# Reshaping a nanobody against a DtxR-family repressor

The target was an archaeal iron (metal) dependent repressor of the DtxR family, possibly a single domain of it.

Target sequence: MITEVEGKYIMAIYEAQMNGIVGIGPKKMAEIMNVKRPTAYEVLNKLAGMGYLKKDMGKYTLTEEGMALARRVVRNHRIIETMLYRMGIEADRACTIASRIQVNIEDDVVELICNRLGNPKECPHGRPIPEGVDK

Starting nanobody, numbered sequentially along the chain: QVQLVESGGGLVQAGGSLRLSCVVSGSSIGPNNLGWYRQAPGKQRELVAAINVFGQIKYVDSVKGRFTISKDNAKKTVYLQMNSLKPEDTADYFCNLENFIFRGLDVWGQGTQVTVSS

Structure prediction before any mutation:
Amino acid sequence: MITEVEGKYIMAIYEAQMNGIVGIGPKKMAEIMNVKRPTAYEVLNKLAGMGYLKKDMGKYTLTEEGMALARRVVRNHRIIETMLYRMGIEADRACTIASRIQVNIEDDVVELICNRLGNPKECPHGRPIPEGVDK
Amino acid sequence: QVQLVESGGGLVQAGGSLRLSCVVSGSSIGPNNLGWYRQAPGKQRELVAAINVFGQIKYVDSVKGRFTISKDNAKKTVYLQMNSLKPEDTADYFCNLENFIFRGLDVWGQGTQVTVSS
């Protein structure tokens, strides 16, 4: 169980890895999240204590469990965003709403939505939708 | 509401320099990927330079060594320093802000014209 804010931290490190960056330190994370460095330290250390991040040479990377969580959060976001977009909500607004829901929706509900959408491969912004948890 | 305003374009002779500025309002720039694009008449818009939230920079090959992208988080400003300008650099130049995760979906400025004369 993670918060909306903690989900953003997990997603940031996930996206860093997709861009070839081997982890994020507290200074860079504070910049990304627009918070003070001690705040970023606190969240990063909490996520590491929960087993989602590993600290290595001052940078935080996703553990195997952290990667699984990140893929789930990103999948939830992009499926919800796609649903809202197809219902007529403008893509940017759909993305904003999806970011509020992505950690607070059950996986089986997301999979039902995905099936009703025809199992899309990309979100409205052209980003890939990660595979579901049973794969 | 996020808005981007470009400035610094104009007419310049080949070999000259210009510095484009893009002022961002309604958001900080630190959590965003930032880019400069250009569009010449009758051509598709193309990436010129981009800087992501991690500080990784990319340039189109035709401008490498001549153009430099930079940013100033305190001033919420993105810059494109354009040196050794050539007539083929003539275009409308657009600033782009892309939300890295949750904020600032694709936002474009209105553009600033750069004309390089022989």

All structures and outcomes here come from computational prediction, with no assay behind them.

## CDR2 and CDR3

Round 1 made the replacement I57T in the nanobody's CDR2, where I57 had no consistent contact with the target. The variant scored above the starting design and became the baseline. T57 made no consistent contact either, so the contacts do not explain the gain.

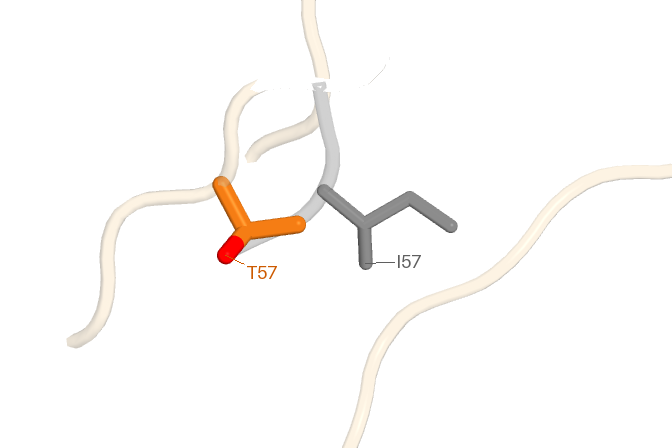
I57T, with no target residue near enough to draw; close-ups show old side chains in gray, new ones in orange and target residues in blue. Here and below, any dashes link polar atoms that lie close in one sampled model; the text goes by what most predictions agree on, which may be fewer bonds.

Round 2 combined Q56L/F100R/L105K. In CDR2, Q56 hydrogen-bonded to the backbone of target N19 and rested on target I21. In CDR3, F100 lay against target A12, E15 and I32, while L105 grazed target D92. The trio was predicted to be severely damaging, and no reliable binding pose emerged. Losing a hydrogen-bonding amide and putting a charge on a largely nonpolar patch could both have hurt, but their effects cannot be separated.

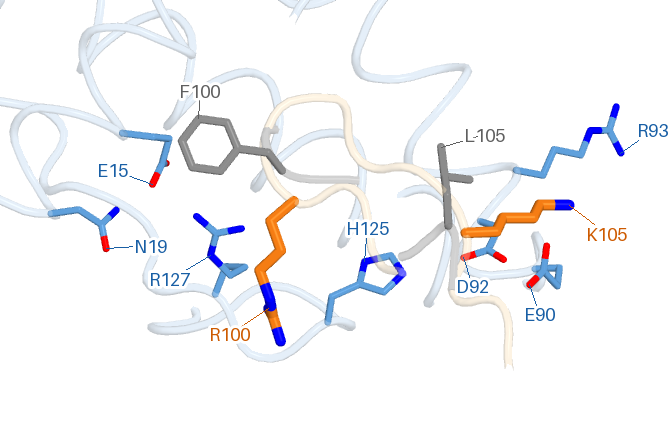
F100R and L105K laid onto the earlier design's pose, near target E15, N19, D92 and R127.

Round 3 tried V53P/L105Y. V53, in CDR2, made a backbone hydrogen bond to target K28 and leaned on target I32, and L105 only brushed target D92. The pair scored level with the baseline and was not kept. P53 preserved the hydrogen bond, plausibly because proline still offers a backbone carbonyl, and Y105 stayed peripheral. Position 53 lost its packing on I32, and the nanobody's F100 and I101 lost touch with target A12 and M33, respectively, at no evident net cost.

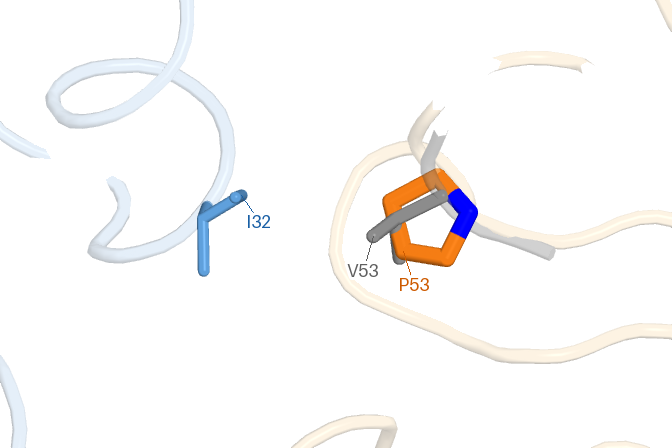
V53P beside target I32.

Round 4 changed CDR3 with R103Y/D106N. R103 lay against target R127, placing two positive charges together, and D106 had no regular partner. The variant came out ahead in the prediction and became the baseline. Y103 packed against target C95 and R127 and hydrogen-bonded to the latter, while N106 lightly touched target D92. The nanobody's F102 gave up contacts with target M11, H77 and C95. Relief of charge repulsion is a likely reason for the gain, at position 103 or through removing an acid near D92, though neither replacement was tested alone.

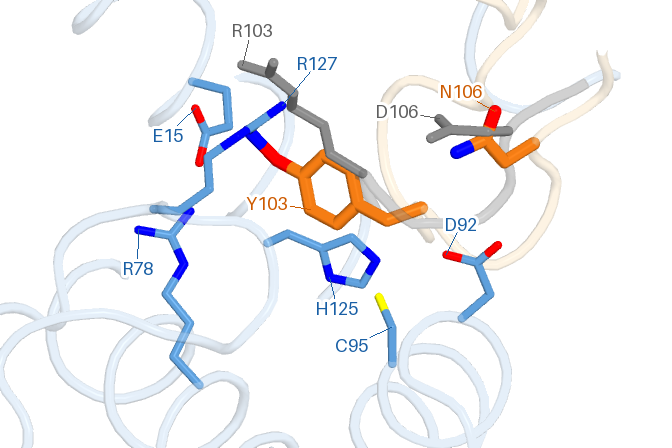
R103Y and D106N with target D92, C95, H125 and R127.

## Around target I21 and I32

Round 5 introduced P31F/V53Q/Q56H. P31, in CDR1, sat on target I32, as did V53, which also held the backbone bond to target K28. Q56 engaged target N19 and I21. The combination was computed to be strongly unfavorable, with no dependable pose. Larger side chains at 31 and 53 may have crowded I32, or histidine may have failed to reproduce the glutamine's hydrogen bond.

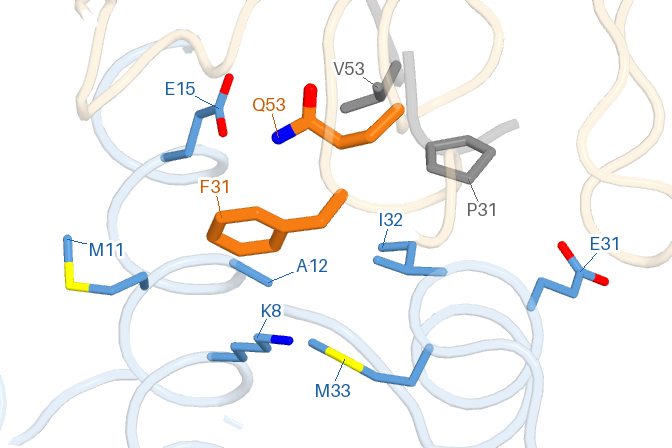
P31F and V53Q with target residues including E15, E31, I32 and M33.

Round 6 tested Q56I alone, replacing the glutamine that bonded to the target's N19 backbone and packed on its I21. It scored below the baseline. I56 only skimmed those two residues. Isoleucine has no polar side-chain atoms, and here it apparently gave up the hydrogen bond without gaining enough packing in return.

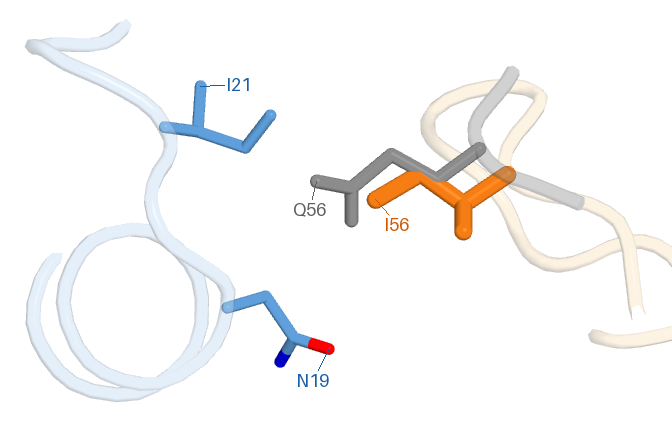
Q56I next to target N19 and I21.

Round 7 made P31Q, exchanging the proline that rested on target I32. The replacement was predicted to be tolerated, with no real gain, and the baseline stayed. Q31 hydrogen-bonded to the backbone of I32 and packed against both it and target N34. The added contacts may have been offset by the cost of ordering a flexible side chain in place of a rigid one.

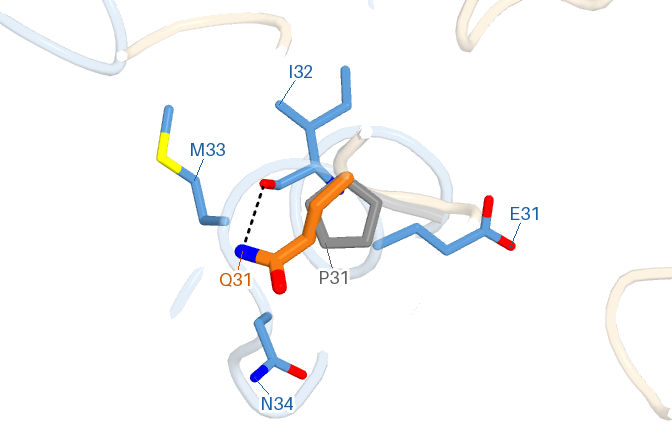
P31Q alongside target E31, I32, M33 and N34.

Round 8 tried P31Q/V53D/F100L, altering three residues that all touched target I32. V53 also bonded to target K28, and F100 covered target A12 and E15. This variant came out far behind in the prediction and could not be placed reliably on the target. Since P31Q had been harmless alone, suspicion falls on the other two. Aspartate brings a charge to a hydrophobic contact, and leucine offers less surface than a phenyl ring.

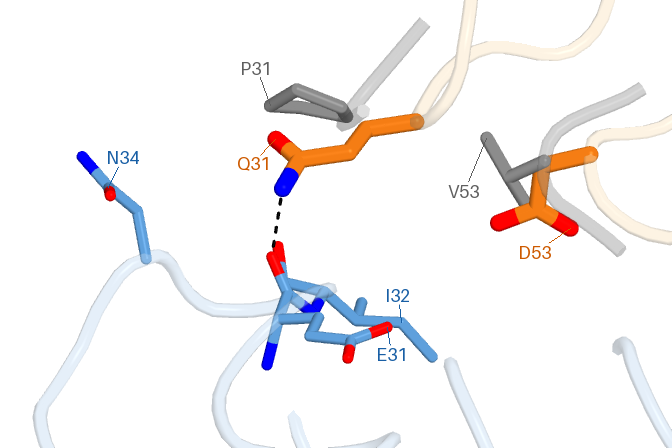
P31Q and V53D near target E31, I32 and N34.

## The aromatic residues and their neighbors

Round 9 made F102Y in CDR3, where the phenylalanine lay against target K8 and S99. It scored about even with the baseline and was set aside. Y102 kept both contacts and reached target H77 and C95 as well. That the extra packing brought no benefit suggests this position contributed little through its ring.

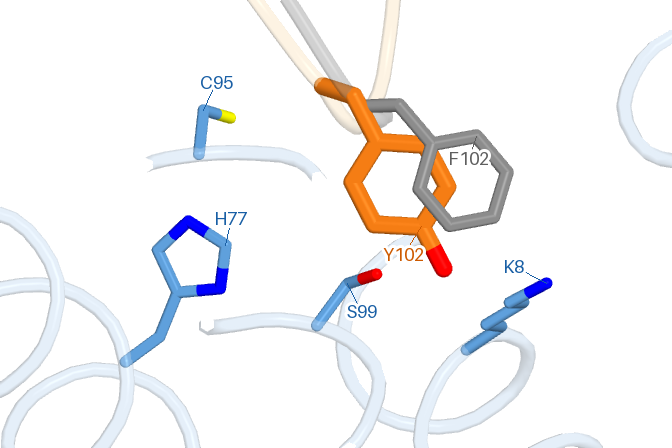
F102Y among target K8, H77, C95 and S99.

Round 10 tested F54L in CDR2. F54 nestled among target A16, I21, I24 and I32, a hydrophobic pocket formed by helix and loop residues. This single replacement was predicted to be severely damaging, leaving no trustworthy pose. Leucine is also hydrophobic, so the pocket probably depends on the size and flat shape of the ring as well as its nonpolar character.

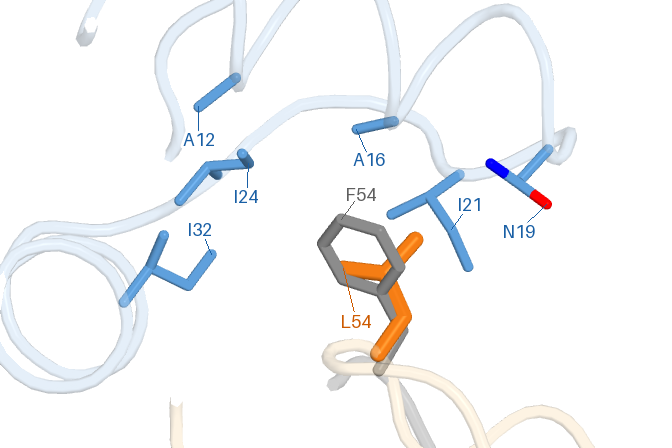
F54L laid onto the earlier design's pose, with target A16, I21, I24 and I32 among the surrounding residues.

Round 11 made N52I, at a CDR2 residue that had only a glancing contact with target N19. The variant scored far below the baseline, and its binding pose was unresolved. So faint a contact does not explain the loss. Asparagine often stabilizes turns, and N52 may have shaped the loop that presents F54 in a way a branched, nonpolar residue could not.

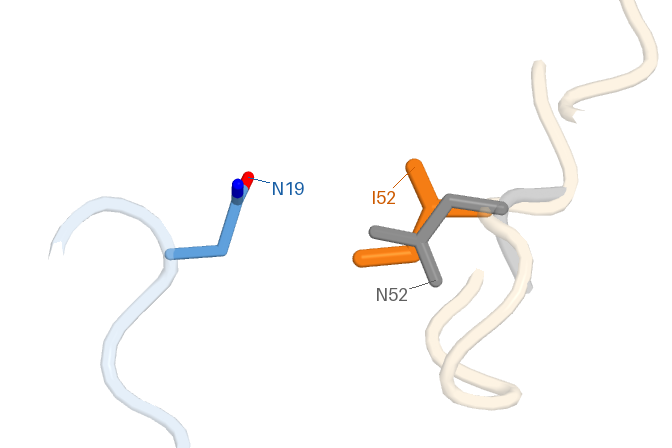
N52I near target N19.

Round 12 paired F54D/F102S, removing the ring in the target's A16, I21, I24 and I32 pocket and the ring against its K8 and S99. The result was computed to be highly unfavorable, without a credible pose. Given round 10, a small charged residue at position 54 could account for this, although the serine's share is unknown.

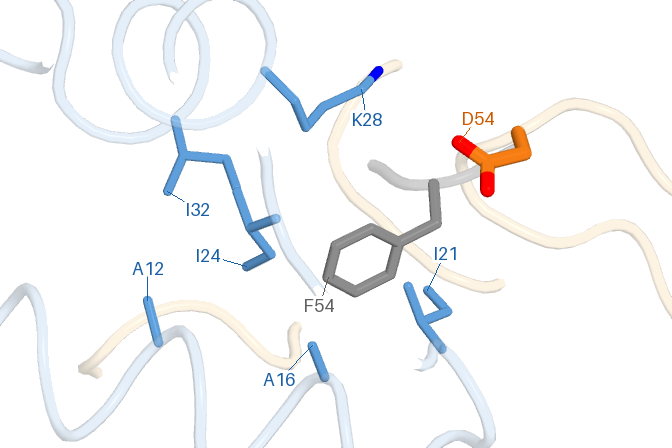
F54D with target A12, A16, I21, I24, K28 and I32.

Round 13 combined F54Y/F100Y/I101V. F54 filled its pocket, F100 covered target A12, E15 and I32, and I101 touched target K8, A12 and M33. The design fell far behind in the prediction, and no convincing complex formed. Each replacement is chemically conservative, but together they added hydroxyls at largely nonpolar sites and trimmed a neighboring side chain. This patch seems to demand a close fit, though no one replacement can be blamed.

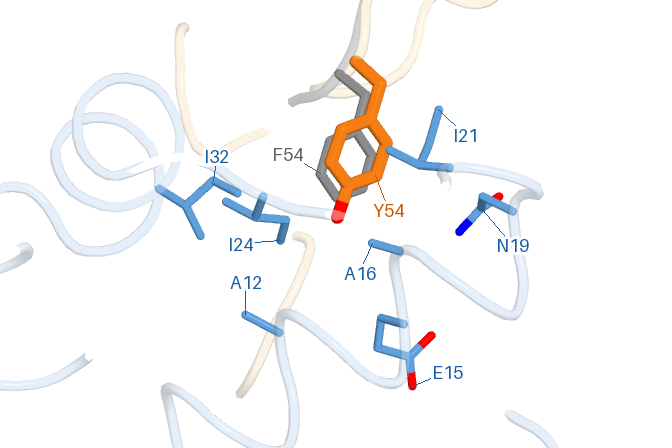
F54Y surrounded by target residues including A16, I21, I24 and I32.

## Target D92 and the rim of the interface

Round 14 tried N106S, shortening a CDR3 residue that just reached target D92. The change was computed to be neutral and was not adopted. S106 touched D92 just as lightly, and the nanobody's Y103 lost its packing on target C95. With so slight a contact, either small polar residue apparently sufficed.

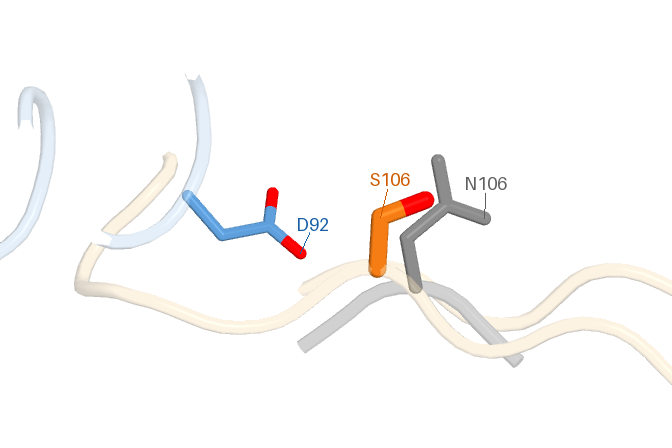
N106S near target D92.

Round 15 brought together P31Q/E98R/F102D. P31 rested on target I32, E98 in CDR3 had no lasting target contact, and F102 lay against target K8 and S99. The set was predicted to be strongly advantageous and became the baseline.

R98 formed a salt bridge with target D92, and the nanobody's N106 gained a hydrogen bond to the same aspartate. Q31 packed on target N34, D102 hardly touched target S99, and the nanobody's Y103 lost its hydrogen bond to target R127. Turning an acid into a base opposite D92 is an attractive explanation, especially as P31Q had been neutral alone. Still, neither E98R nor F102D was isolated, so the credit belongs to the combination. The ring at 102 was evidently dispensable in this setting.

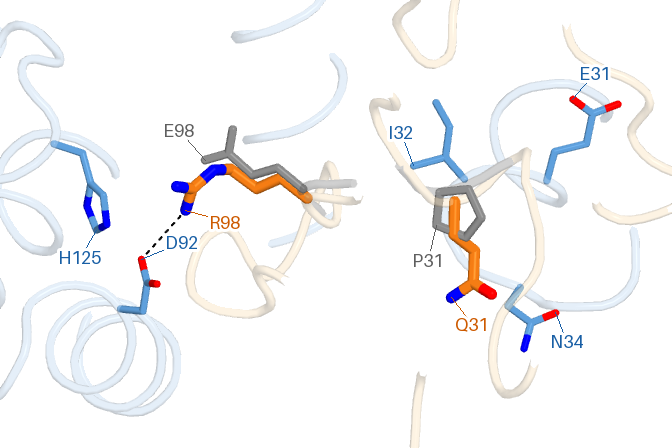
P31Q and E98R with target E31, I32, N34, D92 and H125.

Round 16 made L105A, trimming a leucine that now grazed target T96. It was predicted to be tolerated, with no advantage, and the baseline held. A105 kept the same faint contact, while the nanobody's D102 settled against T96. The leucine's bulk seems to have added little.

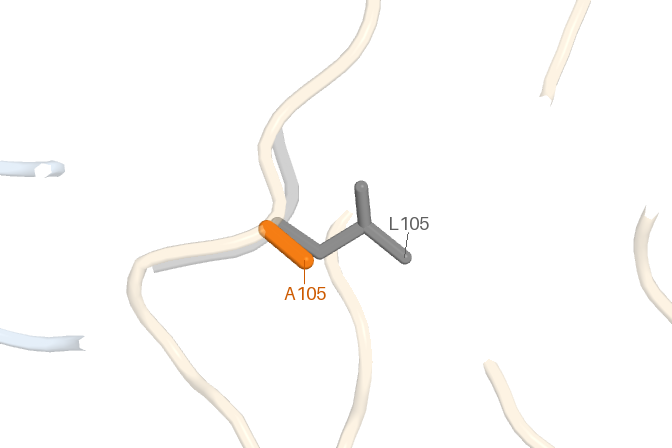
L105A, with no target residue close enough to be drawn.

Round 17 tried S28T/Q56I/L105Y. S28, in CDR1, had no stable target contact, Q56 bonded to the target's N19 backbone and lay on its I21, and L105 brushed target T96. The variant scored on a par with the baseline and was not carried forward. T28 lightly touched target N34, Y105 had no consistent partner, and I56 packed on N19 and I21. In addition, the nanobody's N52 gained a hydrogen bond to N19, and its Q31 packed on target I32. The closer packing and substitute hydrogen bond may explain why the loss seen with Q56I in round 6 did not recur.

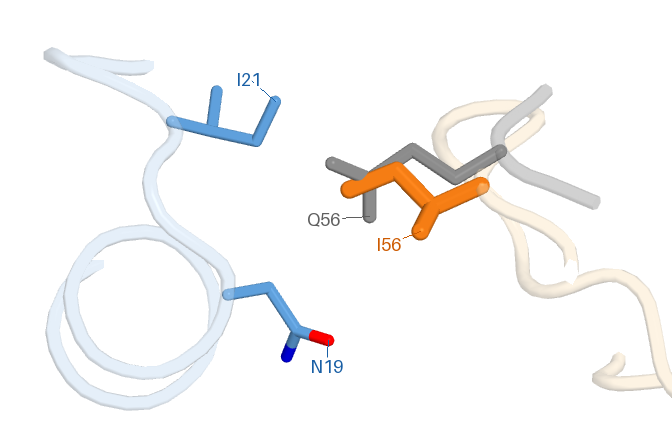
Q56I against target N19 and I21.

Round 18 made G30M/N106Q. G30, in CDR1, skimmed target E31 and I32, and N106 hydrogen-bonded to target D92. The pair came out neither ahead nor behind in the prediction, leaving the baseline in place. M30 packed on E31, and Q106 kept the bond to D92. The longer amide seemed to do the same job, while extra packing at the edge brought no apparent benefit.

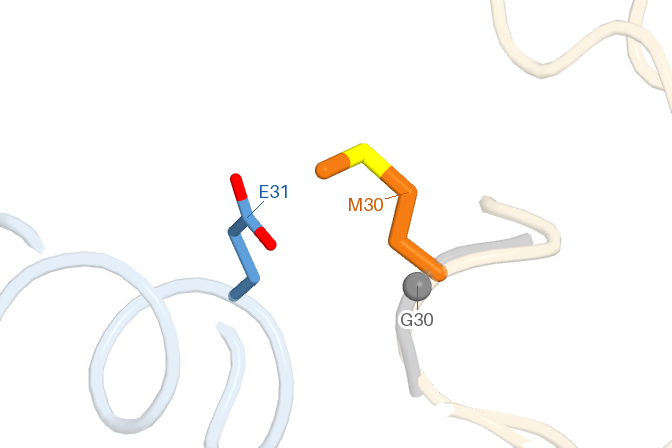
G30M beside target E31.

## What this target wants

The best design was the one from round 15, carrying P31Q/I57T/E98R/F102D/R103Y/D106N. It scored far above the starting nanobody, and its interface was predicted with confidence.

Final sequence: QVQLVESGGGLVQAGGSLRLSCVVSGSSIGQNNLGWYRQAPGKQRELVAAINVFGQTKYVDSVKGRFTISKDNAKKTVYLQMNSLKPEDTADYFCNLRNFIDYGLNVWGQGTQVTVSS

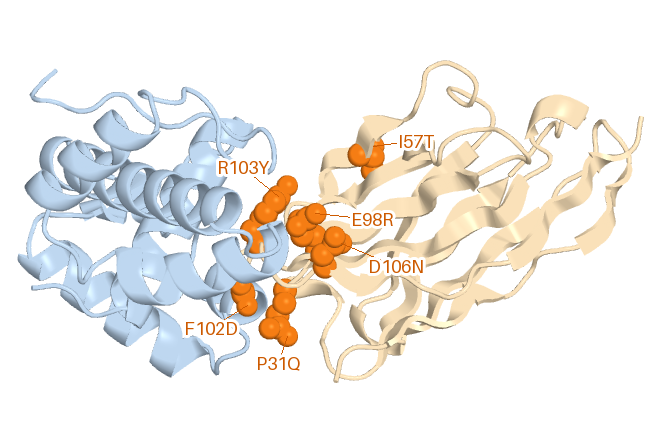
The final complex, with the target in pale blue, the nanobody in pale orange and side chains that differ from the start as orange spheres.

The predictions favor a closely fitted hydrophobic center. The clearest requirement is the nanobody's F54 in the pocket of target A16, I21, I24 and I32, where even leucine was computed to be very damaging. Beside it, F100 and I101 cover the helical surface around target A12 and I32. They are best retained, though they were only ever changed in combinations. In CDR2, the predictions also favor asparagine at 52, a compact nonpolar residue at 53 that keeps the backbone bond to target K28, and a hydrogen bond to target N19, usually supplied by Q56.

Around that center, they favor complementary charge and polarity: arginine at 98 and an amide at 106 facing target D92, and an uncharged aromatic at 103 against target C95, H125 and R127. These preferences rest on grouped replacements. T57 was favored too, for no visible reason. Positions 28, 30, 31, 102 and 105 accepted some variation, but added contacts there did not by themselves improve the prediction.

The things to avoid are shrinking the central hydrophobic side chains or making them polar, putting a branched hydrophobe at 52, giving up the bond to target N19 without a substitute, and setting like charges against target D92 or R127.